The target was the carrier domain of the nonribosomal peptide synthetase ataP from Aspergillus terreus.

Target sequence: MQINIRNEIARELNVPTTELDDSLSFTALGGHSLSALRLVSICKRIGLSLAVGELLHDIPIKDIISRSTGMY

Starting nanobody, numbered sequentially along the chain: QVQLVESGGGSVQAGGSLRLSCAASGTGFSLVTVGWFRQAPGKEREGVAALDVAKNAPYYADSVKGRFTVSLDNAKNTVYLQMNSLKPEDTALYYCAALVYLTLPDGSGKVDLYWGQGTQVTVSA

All structures and outcomes here were computed predictions, and none was measured in an assay.

Tyr59Asn was likely a wash. In the binder's CDR2, Tyr59 had hydrogen-bonded to target His32 and rested against both His32 and Leu34. The shorter asparagine still touched His32 but gave up the hydrogen bond and the reach to Leu34, and a backbone hydrogen bond from binder Leu113 to target Lys44 also disappeared. These contacts appeared to be dispensable. The starting nanobody remained the working design.

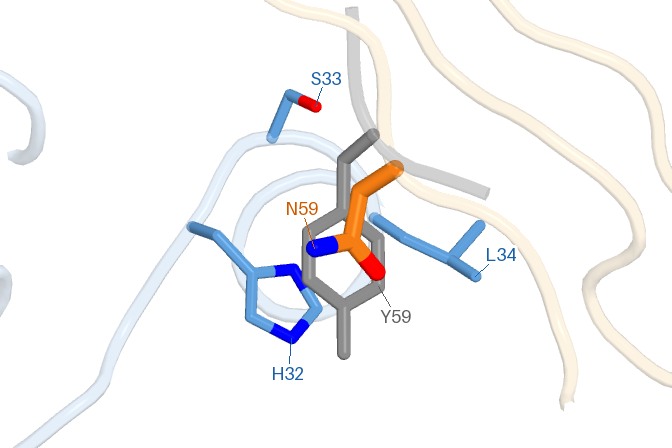
Tyr59Asn beside target His32, Ser33 and Leu34, with the old side chain gray, the new one orange and target residues blue. Only one of the repeated predictions is pictured each time, with dashes for its possible hydrogen bonds; a bond that most other predictions lack is treated as absent in the text.

The predicted effect of Ala50Met + Asp52Gly was that binding became much weaker. Both positions lay in CDR2, where Ala50 had fitted against target Ser33 and Leu34, and Asp52 had only grazed target Ser33 and Leu56. The variant could not be placed reliably on the target, so there were no new contacts to read. Methionine may have been too long for the space alanine occupied, or glycine may have loosened the loop. Neither mutation was kept.

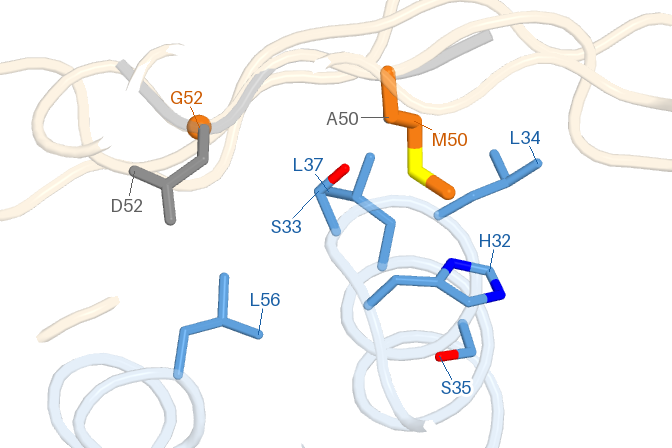
Ala50Met + Asp52Gly laid onto the earlier design's pose, near target Ser33, Leu34 and Leu56.

When it came to Thr33Leu + Ala50Gln, predicted binding got far worse. Binder Thr33, in CDR1, had lain against target Ser33 and Leu37, on the same stretch of helix that binder Ala50 touched. With both side chains enlarged, no dependable binding arrangement emerged. A long, polar glutamine could have been hard to bury where a methyl group had been, although its effect could not be separated from that of the leucine. The pair was dropped.

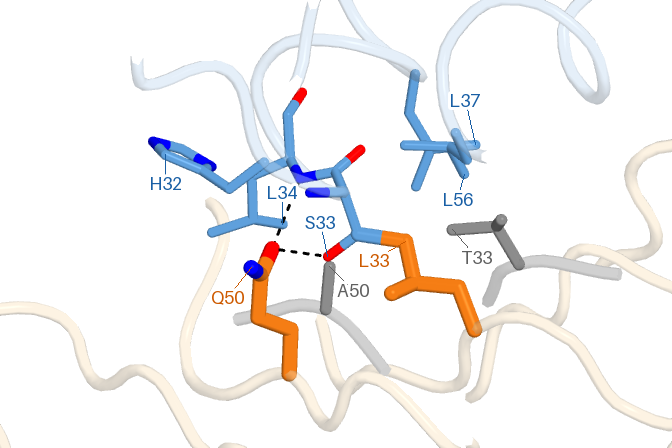
Thr33Leu + Ala50Gln with target Ser33, Leu34 and Leu37.

Against the working design, Ala50Val + Tyr59Leu was predicted to make a much poorer binder. The two original CDR2 residues had together covered target His32, Ser33 and Leu34, and without them the binder's position was uncertain. Position 59 had already tolerated asparagine, whereas every variant that enlarged Ala50 had fared badly. This suggested a tight fit at position 50, though it was never mutated alone. The working design stayed as it was.

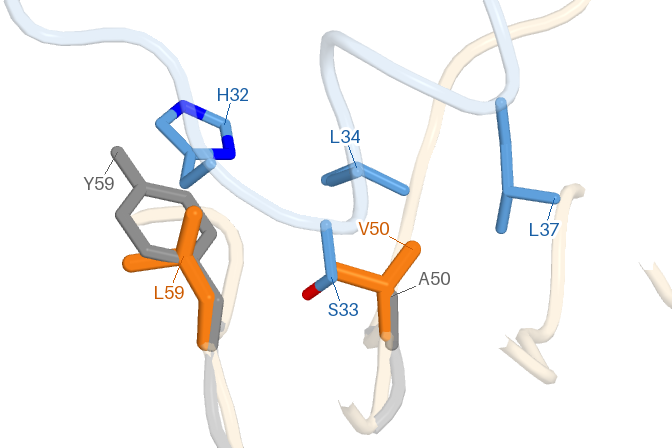
Ala50Val + Tyr59Leu superimposed on the earlier design's pose, with target His32, Ser33 and Leu34.

Asp52Asn + Leu113Pro was likely a setback. Asparagine at binder position 52 brushed target Ser33 and Leu56 just as aspartate had. In CDR3, Leu113 had leaned on target Val40 and Ser41 and made a backbone hydrogen bond to Lys44. Proline touched Val40 and Lys44 but lost that bond and the contact with Ser41. Binder Trp115, in the framework, picked up Ser41 through packing and a hydrogen bond, apparently without making up the difference. The contacts pointed toward the proline, which restricts the backbone, as the more probable cause. Both mutations were discarded.

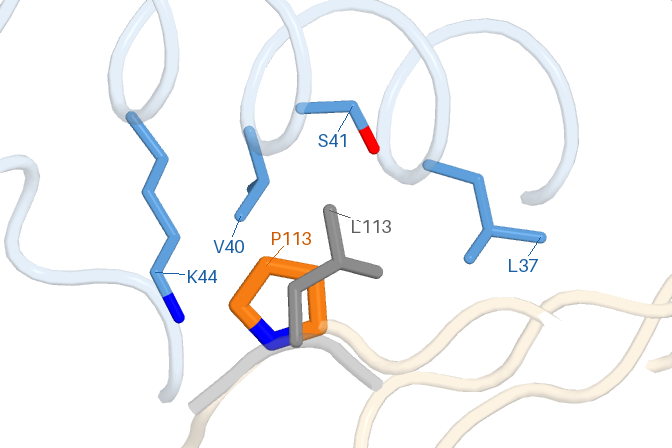
Leu113Pro with target Leu37, Val40, Ser41 and Lys44.

The expected effect of Leu99Pro was that binding became far weaker. Leu99, in the binder's CDR3, had sat on a hydrophobic patch formed by target Leu37, Val40 and Val52. The proline variant gave no trustworthy complex. As a single mutation, it showed that this position was sensitive: proline probably could not cover the patch as leucine did, and it may also have distorted the base of the loop. Leu99 was retained.

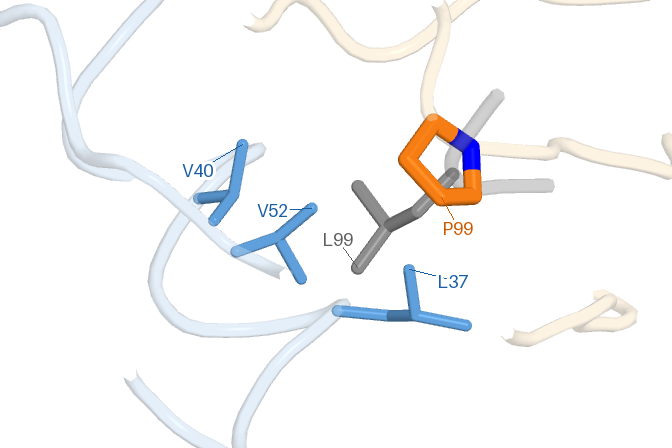
Leu99Pro with target Leu37, Val40 and Val52.

With Thr33Gly + Leu99Ile, modelled binding got worse. Isoleucine met the same target residues as leucine, Leu37, Val40 and Val52. Glycine, lacking a side chain, lost target Ser33 and scarcely reached Leu37. Elsewhere, binder Asp52 settled against target Leu56 and binder Lys55 hydrogen-bonded to that residue's backbone. The lost packing at binder position 33 was the simplest explanation for the decline, although a poorer fit of the β-branched isoleucine could not be excluded. The variant was set aside.

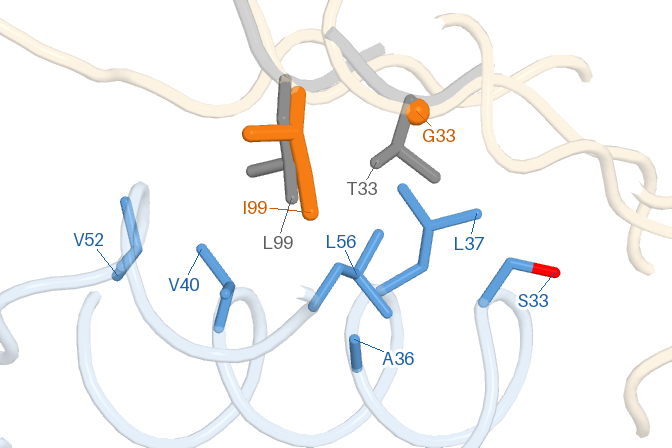
Thr33Gly + Leu99Ile with target Ser33, Leu37, Val40, Val52 and Leu56.

Compared with the working design, Leu51Phe + Leu99Asn was predicted to leave a far poorer binder. Leu51, in CDR2, had made only glancing contact with target Ser33, while binder Leu99 had covered the hydrophobic patch. No reliable placement was found for the variant. A polar amide is a poor partner for leucine and valine side chains, which made Asn99 a reasonable suspect, but the bulky phenylalanine might also have disturbed CDR2. Neither was carried forward.

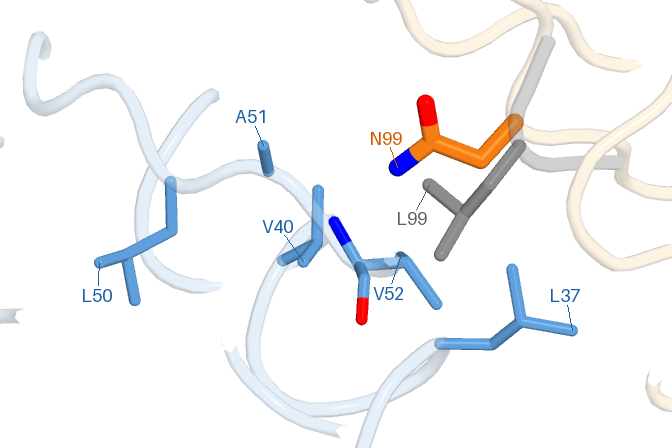
Leu99Asn with target Leu37, Val40 and Val52.

Tyr59Phe + Ala97Ser was likely neutral. Phenylalanine kept the ring against target His32 and Leu34 and, having no hydroxyl, lost the hydrogen bond to His32. At the start of the binder's CDR3, serine skimmed target Leu37 as lightly as alanine had. In agreement with Tyr59Asn, the tyrosine's hydrogen bond seemed to contribute little. The working design was left unchanged.

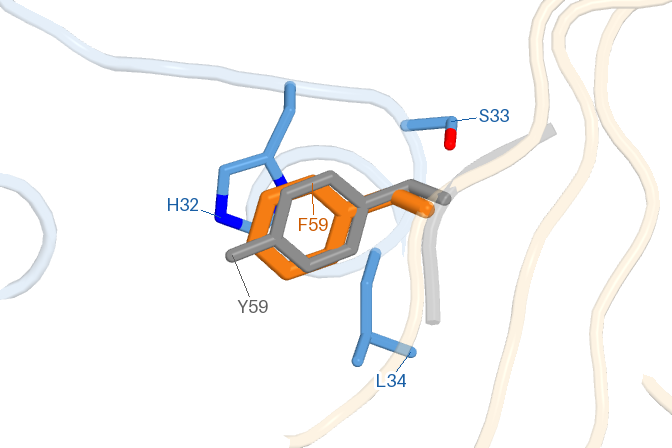
Tyr59Phe with target His32, Ser33 and Leu34.

The expected result of Gly35Ser + Tyr59Arg was a large loss of binding. Gly35, in CDR1, had been in marginal contact with target Leu37, and binder Tyr59 had lain against target His32 and Leu34. The new complex was too uncertain to interpret. Even a small side chain at position 35 might have crowded the interface, or a long, positively charged arginine might have been unsuitable beside the histidine and leucine. Both mutations were rejected.

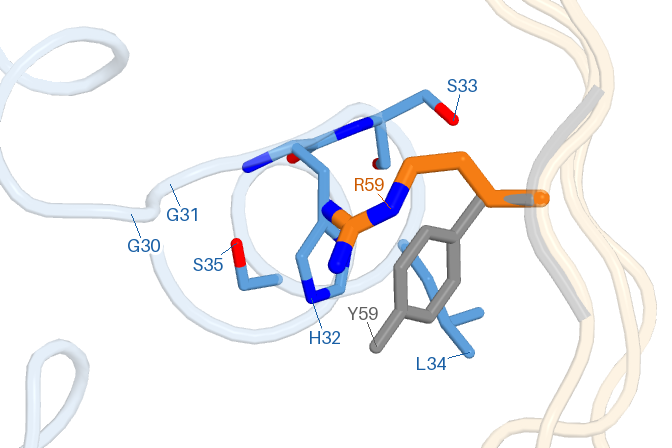
Tyr59Arg laid onto the earlier design's pose, with target Gly30 through Ser35.

When it came to Thr33Tyr, predicted binding got better. Threonine in CDR1 had touched target Ser33 and Leu37. Tyrosine kept both and extended to target Ala36 and Leu56. Binder Val111 also came to rest on Leu56, and binder Leu113 exchanged its backbone hydrogen bond to target Lys44 for packing against it. The broad aromatic ring probably helped by bridging nonpolar surfaces on two target helices, a reading consistent with the decline of the Gly33 variant. The earlier Leu33 variant had also carried Ala50Gln, so it said little about size here. Thr33Tyr entered the working design.

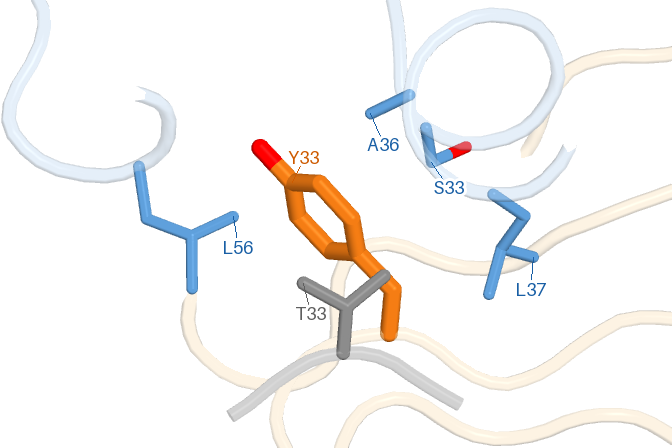
Thr33Tyr with target Ser33, Ala36, Leu37 and Leu56.

Against the updated working design, Tyr59His + Val111Tyr was predicted to give a better binder. Histidine preserved the hydrogen bond to target His32 and the packing with His32 and Leu34. In CDR3, Tyr111 lay on target Val52, Gly53 and Leu56, as valine had. Binder Leu113 regained its backbone hydrogen bond to target Lys44 in place of packing, while binder Leu99 drew away from target Leu37 and Val40. These contacts did not clearly explain the gain, and neither mutation could be credited alone. Both joined the working design.

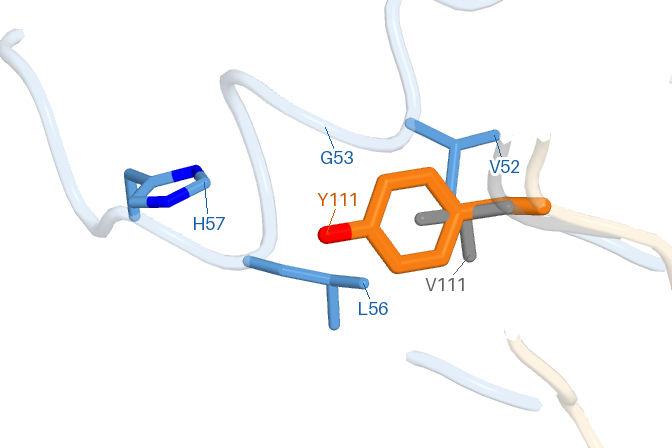
Val111Tyr with target Val52, Gly53, Leu56 and His57.

Tyr33Thr + Tyr111Val was likely a major setback. It restored two starting residues while leaving His59 in place. Threonine no longer reached target Ala36 or Leu56, and valine kept target Val52 and Gly53 but lost Leu56. Binder Leu99 shifted back to target Leu37 and Val40, leaving Val52 and Leu56. The shared loss of Leu56 suggested that covering this residue mattered, and His59 was evidently not enough to sustain the predicted gains. The working design kept both tyrosines.

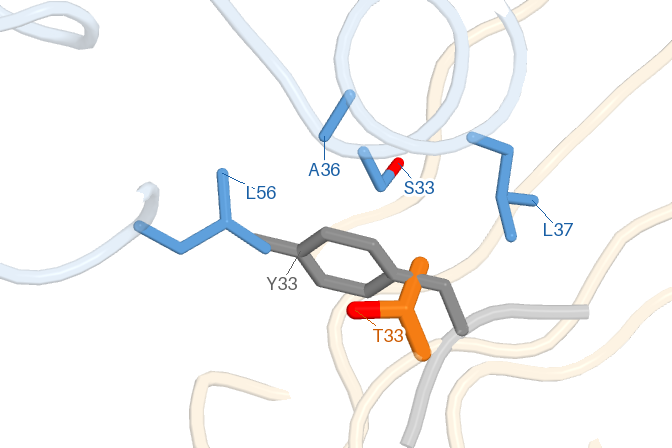
Tyr33Thr with target Ser33, Ala36, Leu37 and Leu56.

The predicted effect of Val100Ala was that binding became neither stronger nor weaker. Although it sat next to Leu99 in the binder's CDR3, position 100 made no consistent contact with the target as either valine or alanine. Trimming it presumably removed nothing the interface relied on. The mutation was not adopted.

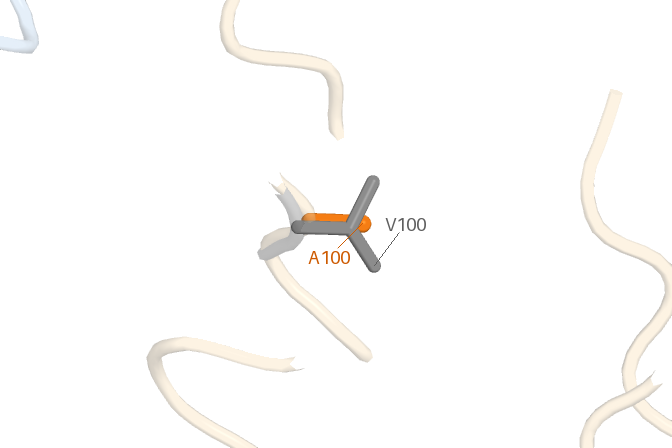
Val100Ala, with no target residue near enough to be drawn.

With Tyr101Glu + Tyr111Ser, computed binding improved. In CDR3, Tyr101 had had no stable partner on the target, whereas glutamate formed a hydrogen bond to target His57. Serine at binder position 111 kept target Val52 but released Gly53 and Leu56. Binder Leu99 moved off Val52 and onto target Ala36, Leu37 and Val40. Binder His59 lost target Leu34, and binder Leu113 lost its backbone bond to target Lys44. A carboxylate pairs well with a histidine side chain, so the new bond, together with the repositioned Leu99, may have outweighed the losses. The two mutations were not tested separately, but a large residue at 111 was not required in this setting. Both were taken into the working design.

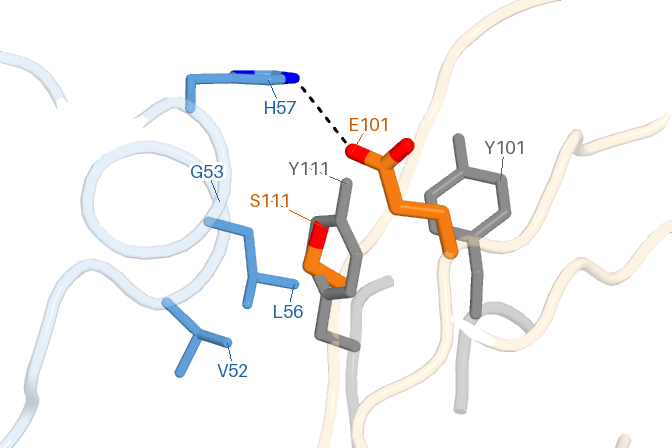
Tyr101Glu + Tyr111Ser with target Val52, Gly53, Leu56 and His57.

Relative to that working design, Leu51Arg + Ala98Pro was predicted to leave a poorer binder. In CDR2, Arg51 made a backbone hydrogen bond to target Ser33, which leucine had hardly touched. In CDR3, Pro98 remained at the fringe of target Leu37, like alanine before it. Framework Phe37 of the binder gained contact with target Ser41, and binder Leu99 lost target Ala36. The contacts alone did not account for the decline. Proline may have strained the backbone next to Leu99, or arginine may have put a charge where the nanobody preferred a hydrophobic residue. The pair was not kept.

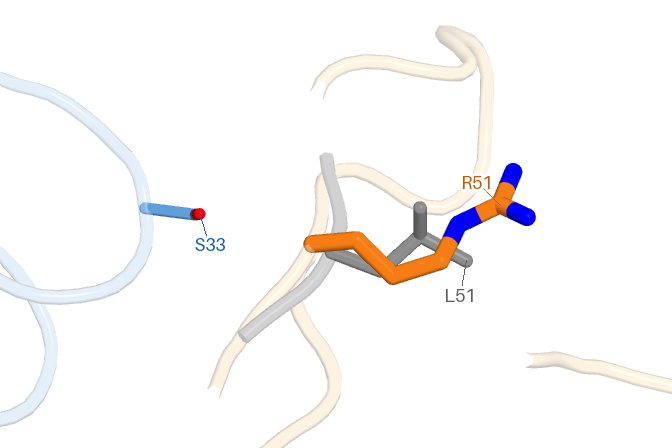
Leu51Arg with target Ser33.

The best design overall carried Thr33Tyr + Tyr59His + Tyr101Glu + Val111Ser relative to the starting nanobody. It was predicted to bind far better than the start, with a confidently modelled interface.

Final sequence: QVQLVESGGGSVQAGGSLRLSCAASGTGFSLVYVGWFRQAPGKEREGVAALDVAKNAPHYADSVKGRFTVSLDNAKNTVYLQMNSLKPEDTALYYCAALVELTLPDGSGKSDLYWGQGTQVTVSA

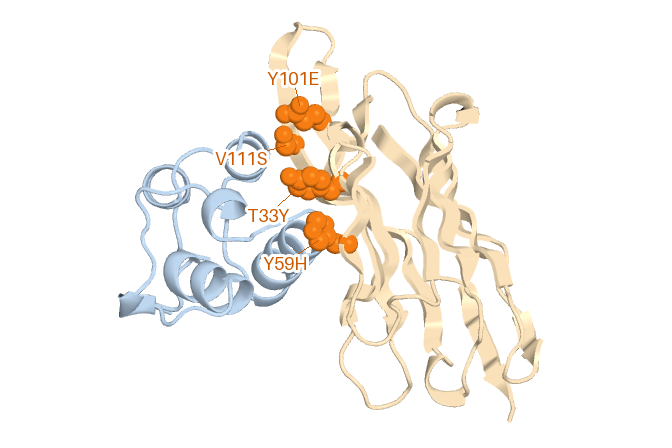
The whole final complex, with the target pale blue, the binder pale orange and the side chains that differ from the start as orange spheres.

Taken together, the predictions favored a binder that covered the target's nonpolar helical surface at Ala36, Leu37, Val40 and Leu56. A large aromatic side chain at binder position 33 had the clearest support, since tyrosine improved predicted binding on its own. Leucine at 99 lay over the same patch. Around them, binder Val32 met target Leu56, binder Phe37 met target Leu37 and Arg38, and the small binder Ala50 fitted against target Ser33 and Leu34. Binder Leu113 covered target Val40, Ser41 and Lys44, with binder Trp115 also on Ser41.

At the edges, the favored design used acidic side chains, with binder Glu101 hydrogen-bonded to target His57 and binder Asp112, which was never varied, in a salt bridge with target Lys44. Binder position 59 accepted tyrosine, phenylalanine, histidine or asparagine, and position 111 held either tyrosine or serine in improved designs. The predictions argued most directly against proline at binder position 99. On the weaker evidence of paired mutations, they also disfavored enlarging Ala50 or Gly35, removing the side chain at 33, putting a polar residue at 99, replacing Leu51 with phenylalanine or arginine, and introducing proline at 98 or 113.